Nanobody design against a Roseobacter DUF3489 protein

A valine, set in a strand between an isoleucine and an arginine, lay at the middle of the site on this target, a DUF3489 domain-containing protein from an uncultured Roseobacter sp. The binder was a nanobody of 122 residues. Every structure and binding effect described here was predicted by computation, and none was measured.

Target sequence: MTITHSSNQRTGVSGRARARPTRQAELRKLLARKSGASIAQIQKTFGWQPHTVRAAISAQRKSGSVIVRSKTDKGSMYRIVEESGSQ

Starting nanobody: QVQLQESGGGLVQAGGSLRLSCAASGNIDIYYEWGWYRQAPGKEREFVASIDRGGIIDYADSVKGRFTISRDNAKNTVYLQMNSLKPEDTAVYYCAVVVRSPNRGGWYKLYWGQGTQVTVSS

Here is the predicted structure of the unmutated complex.
Amino acid sequence: MTITHSSNQRTGVSGRARARPTRQAELRKLLARKSGASIAQIQKTFGWQPHTVRAAISAQRKSGSVIVRSKTDKGSMYRIVEESGSQ
Amino acid sequence: QVQLQESGGGLVQAGGSLRLSCAASGNIDIYYEWGWYRQAPGKEREFVASIDRGGIIDYADSVKGRFTISRDNAKNTVYLQMNSLKPEDTAVYYCAVVVRSPNRGGWYKLYWGQGTQVTVSS
């Protein structure tokens, strides 16, 4: 139960299905794309300053995500690497 | 396929040092990034350090200035020198290797070692 709920039941809705994704969850989804994202792309998507973007990426790593930085002609791209060999 | 062997863990007093090694098998031309991660009991696995193919190094804030990652390409081995160890560094340390598809813009594959225990006593 969240602070907005007063009881131990689940209404006819899943608890996560209606909630807005956290910004970290949205960032993780962006980084999980095969193209990944640059600092500039993340800034544009979330309205963040570069230092905030770097801190958010660091928080993803602290949660155990493996993030690869690769160099492209448009700068560094960050991408979450999926565990296992499945493609 | 990649196999990873970690070594160098053990029991050490606070303030002490250990050097971890991770030797990888397989074709080193496809290795994109080497990393060290750690997991303490009851906690999530966390990033410690990485070194990529181009030599770019990154560290978690909690280990900067105390830990040094390095790589010996001839031996296909990465090292983690851990100095000024604290009880908070106690964890199982995992080596990880990211392998890149030979195709441009392709997939990455992540391989883990079995882990080596580091225990820092006060």

Numbering ran sequentially along each chain, without an antibody scheme. In the starting model, binder Y32, V98 and Y108 surrounded that valine, target V68. Binder Y37, L110 and W112 lay against target V66, while binder F47 and D58 met target R61 on a nearby helix. At each step a script mutated the template, meaning the best design so far, and the variant was compared with it. All mutations were in the binder.

Step 1. Y32N in CDR1 was combined with D52I, I56V and D58N in CDR2. Y32 had rested on target V68 and R69 and hydrogen-bonded to the R69 backbone. D52 and I56 had grazed R69, and D58 had formed a salt bridge with target R61. The result was a predicted loss, so the starting design remained the template. The variant could not be placed reliably on the target. Removing an aromatic ring and two negative charges near arginines may have been too much at once, but no single mutation could be blamed.

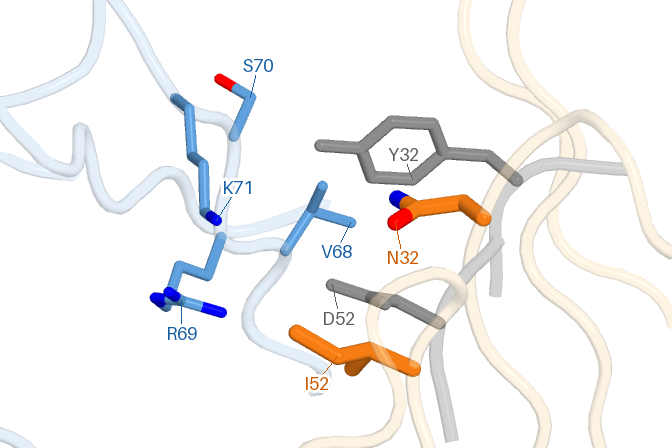
Binder Y32N and D52I near target V68, R69, S70 and K71, with old side chains in gray, new ones in orange and target residues in blue. In every panel, a dashed line is a polar contact in that particular model; the text counts only contacts that most of the models share.

Step 2. Y108N replaced a CDR3 tyrosine that had covered target V68, R79 and V81. This mutation alone brought a predicted loss and was dropped. No dependable binding arrangement emerged. A short amide was probably a poor cover for two valines and the hydrocarbon stem of an arginine.

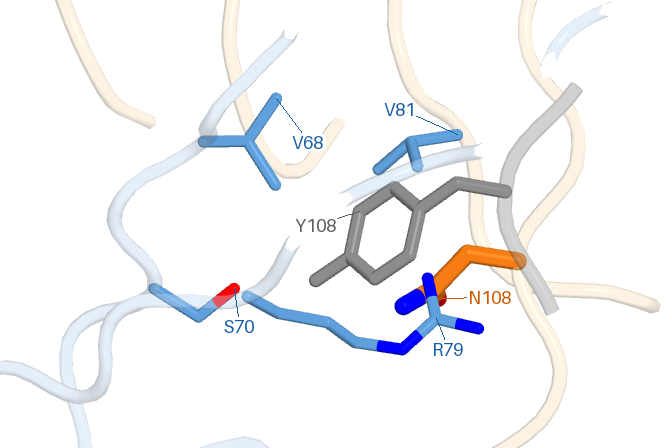
Binder Y108N beside target V68, S70, R79 and V81.

Step 3. Y32A removed the ring lying on target V68 and R69, and K109S shortened a CDR3 lysine that had only brushed target G85. Predicted binding was about unchanged, and the template stayed. Neither new residue kept a consistent contact with the target. Despite its close fit, the tyrosine was apparently dispensable in this setting.

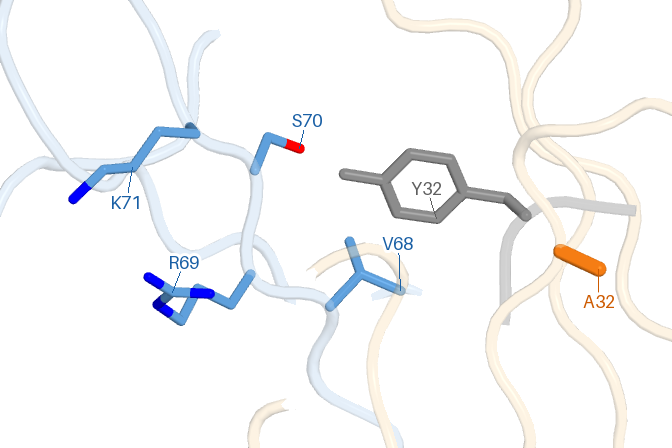
Binder Y32A near target V68, R69, S70 and K71.

Step 4. D58N neutralized the partner of target R61, alongside V98I, K109R and L110I in CDR3. V98 had touched target V68, K109 had skimmed G85, and L110 had lain on V66 and E83. The set proved neutral in the prediction and was not adopted. Binder I98 reached both target V66 and V68, I110 added V81, and R109 lightly touched V81. However, N58 had no stable partner, and binder Y32 no longer packed against target R69. Extra hydrophobic contact may have offset those missing interactions.

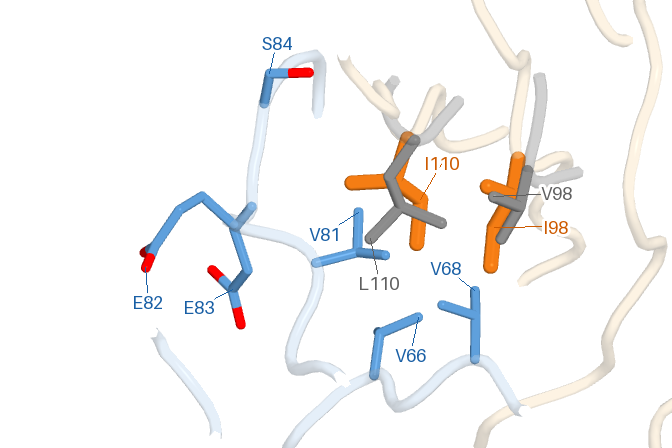
Binder L110I and V98I among target V66, V68, V81, E82, E83 and S84.

Step 5. Y32F, E33G, I56T and Y108R were made together. Y32 had contacted target V68 and R69, and Y108 had spanned V68, R79 and V81. E33 in CDR1 had been at the fringe of target I67 and V68, and I56 at the fringe of R69. Neither a gain nor a loss was predicted, and the template was retained. The nanobody shifted on the target, leaving F32 and G33 without lasting contacts. Binder T56 and D58 settled against target R69, with D58 forming a salt bridge. Binder R108 lay against target R79, bringing like charges close, a cost that the new CDR2 contacts may have balanced.

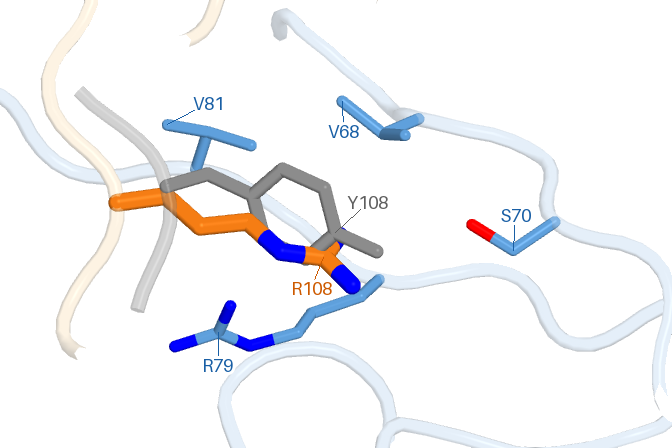
Binder Y108R near target V68, S70, R79 and V81.

Step 6. Y32H and Y108T altered both tyrosines flanking target V68. They came with K109L, at the slight contact with target G85, and L110I, over V66 and E83. The prediction again came out level, leaving the template in place. Binder H32 met target V68 and S70 but lacked the backbone hydrogen bond. T108 kept only target V81, L109 grazed S84, and I110 covered V66, V81 and E83. The isoleucine's reach toward V81 might have compensated for the smaller residue at 108.

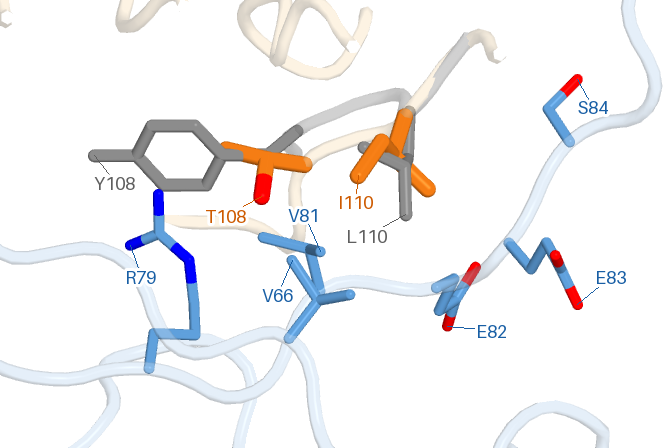
Binder L110I and Y108T with target V66, R79, V81, E82, E83 and S84, the old binder overlaid on the new pose.

Step 7. Y108Q and L110M exchanged the residues over target V68, R79 and V81 and over target V66 and E83, respectively. A predicted loss followed, and both were discarded. The model gave no trustworthy complex. As in step 2, an amide at 108 may have suited the valines poorly, although the methionine's share was unknown.

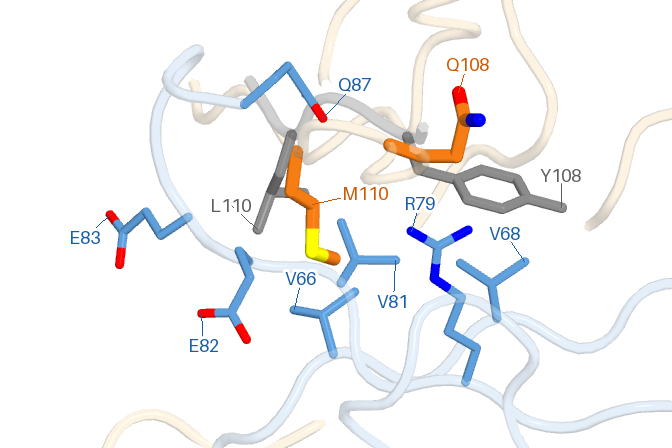
Binder Y108Q and L110M, overlaid on the earlier design's pose, near target V66, V68, R79, V81, E82, E83 and Q87.

Step 8. D58Y replaced the acid paired with target R61, while Y108V, K109R and L110R rewrote a stretch of CDR3. That stretch had packed against target V66, V68, R79, V81 and E83 and brushed G85. The variant was set aside after a predicted loss. Its position on the target was uncertain. Putting a charged arginine over target V66 while shrinking residue 108 plausibly weakened the hydrophobic patch, but these effects were not separated.

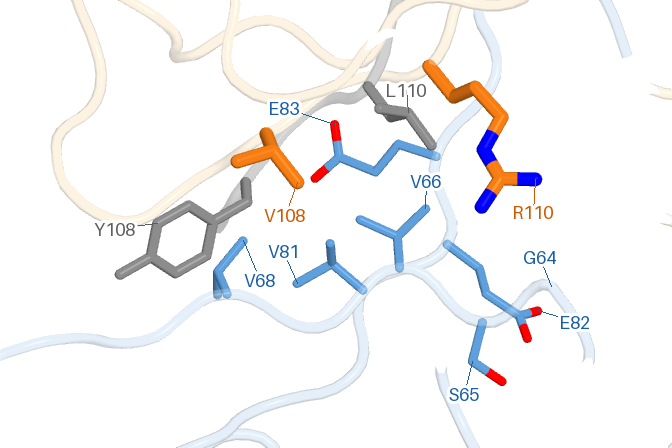
Binder L110R and Y108V near target G64, S65, V66, V68, V81, E82 and E83.

Step 9. G106S added a side chain to a CDR3 glycine whose backbone had hydrogen-bonded to target R79. It made little difference to predicted binding and was not kept. S106 only grazed R79, while binder framework residues E44 and E46 picked up contacts with target S63 and K62, respectively. The hydrogen bond was either of modest value or balanced by those additions.

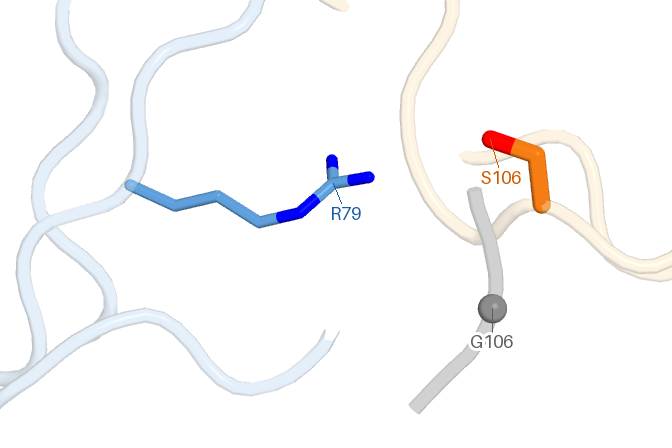
Binder G106S next to target R79.

Step 10. D58A and G106T changed the residues bonded to target R61 and R79, respectively. Y108R and L110V changed those lying across target V66, V68, R79, V81 and E83. Together they produced a predicted loss, and the template stood. No convincing docked structure was obtained. R108 had been tolerated in step 5, when binder D58 gained a bridge to target R69, and an alanine could not have offered that support. This was only one possible explanation.

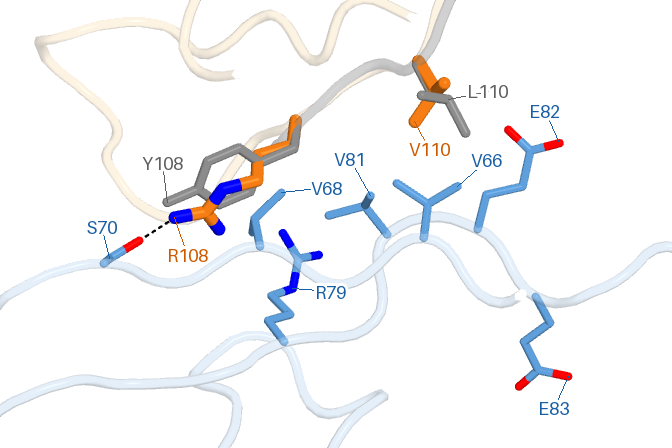
Binder Y108R and L110V near target V66, V68, S70, R79, V81, E82 and E83.

Step 11. Y108I put a branched hydrocarbon in place of the ring over target V68, R79 and V81. Predicted binding held roughly steady, so the tyrosine stayed. I108 retained target R79 and V81, and binder E33 came to rest on V68. Binder Y32 lost its packing and hydrogen bond with target R69, and G106 lost its bond to R79. The contrast with asparagine in step 2 suggested that hydrophobic character at 108 mattered more than the ring itself.

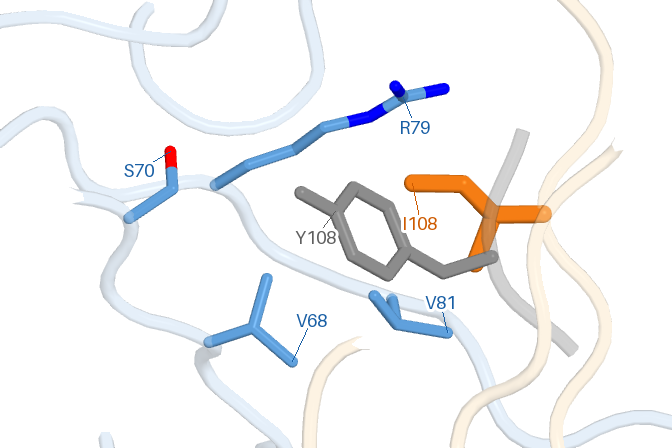
Binder Y108I beside target V68, S70, R79 and V81.

Step 12. V98Q altered a direct contact with target V68, and G106Y enlarged the glycine bonded to target R79. The pair registered a predicted loss and went no further. The binding mode could not be resolved with confidence. A polar glutamine may have been unwelcome against V68, where valine and isoleucine had both fitted, though it was not tested alone.

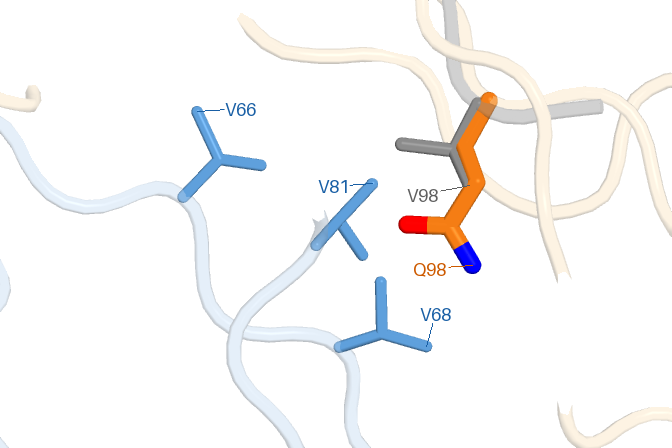
Binder V98Q, overlaid on the earlier design's pose, near target V66, V68 and V81.

Step 13. E33Q turned an acid into an amide of similar size. The glutamate had made only glancing contact with target I67 and V68. A large predicted gain resulted, and this variant became the template. Q33 hydrogen-bonded to the backbone of target I67 and packed against V68, while binder I56 closed onto target R69. Glutamine can donate a hydrogen bond, which a charged glutamate cannot, and it is less costly to bury beside a valine. Both properties probably helped it sit against the strand.

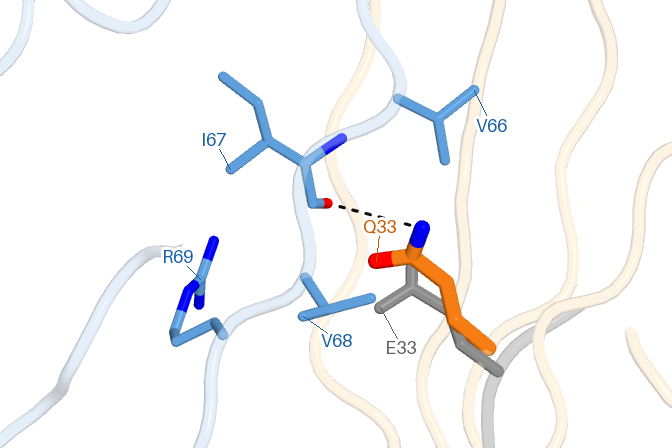
Binder E33Q along target V66, I67, V68 and R69.

Step 14. D58F and L110V were introduced into the Q33 template. There, D58 had lain against target R61 and formed salt bridges with both R61 and R69, and L110 had covered V66 and E83. The outcome was a predicted gain, and both mutations were carried forward. F58 packed on target R61, as an aromatic ring can against an arginine. V110 kept target V66 and touched E82 instead of E83. Target E82 also gained a salt bridge with binder R45, plus packing and a hydrogen bond with binder W112. The smaller valine may have let E82 approach the framework, but the credit belonged to the pair.

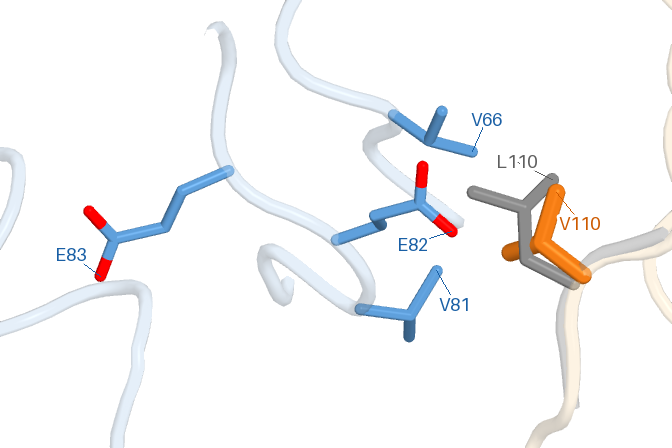
Binder L110V near target V66, V81, E82 and E83.

Step 15. G106D placed an acid where the glycine now barely reached target R79, and Y108M replaced the tyrosine on V68, R79 and V81. No appreciable change was predicted, and the step 14 template remained. D106 hydrogen-bonded to target R79 through its backbone, without a salt bridge. M108 held target V68 and V81 but not R79, and binder V110 extended to V81. Methionine seemed an adequate hydrophobic cover for the valines.

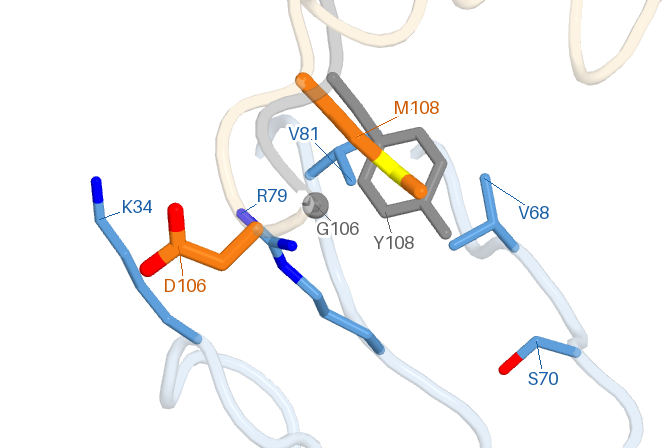
Binder Y108M and G106D near target K34, V68, S70, R79 and V81.

Step 16. Y32W, G54D, I56V and G106Y spanned all three CDRs. Y32 had packed on target V68 and R69 and bonded to the R69 backbone. G54 had had no regular partner, I56 had rested on R69, and G106 had skirted R79. The combination delivered a predicted gain and became the template. W32 lay on target V68 and S70 and kept the backbone bond. D54 formed a salt bridge with target R69, V56 stayed against that arginine, and Y106 lightly touched target K34 and R79. The new charge pair and broader ring were plausible contributors, though neither was isolated. The presence of Y106 here also pointed toward V98Q as the likelier problem in step 12.

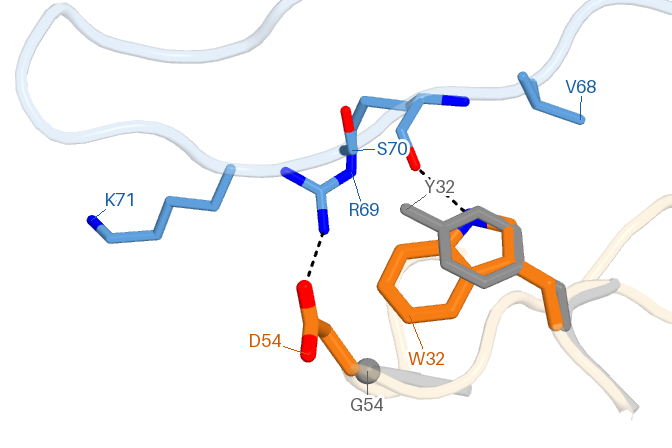
Binder Y32W and G54D beside target V68, R69, S70 and K71.

The step 16 design was the best overall, with a large predicted gain over the start and a confidently modelled interface. It carried Y32W, E33Q, G54D, I56V, D58F, G106Y and L110V.

Final nanobody: QVQLQESGGGLVQAGGSLRLSCAASGNIDIYWQWGWYRQAPGKEREFVASIDRDGVIFYADSVKGRFTISRDNAKNTVYLQMNSLKPEDTAVYYCAVVVRSPNRGYWYKVYWGQGTQVTVSS

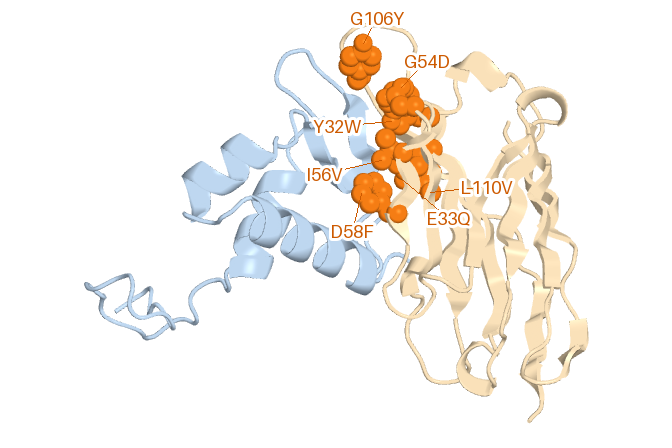
The whole final complex, with the target in pale blue, the binder in pale orange and side chains that differ from the start as orange spheres.

The predictions favored a binder that covered target V66, V68 and V81 with hydrophobic side chains and hydrogen-bonded to the neighboring strand backbone. The clearest preference was for glutamine over glutamate at binder 33, facing target I67. Tryptophan at binder 32 added packing and a bond to the target R69 backbone, although smaller residues there had been tolerated in some combinations. Binder Y37, V98, Y108, V110 and W112 supplied the rest of the hydrophobic cover, and isoleucine or methionine could stand in at 108.

Around that patch, the favored design surrounded target R69 with the binder acids D52 and D54 and the nonpolar V56 and F58. It met target R61 with the rings of binder F47 and F58, and target E82 with binder V110 and W112. The predictions argued most directly against asparagine at binder 108. Glutamine at 98 or 108 and arginine at 110 also looked worth avoiding, with less certainty because each appeared only alongside other mutations.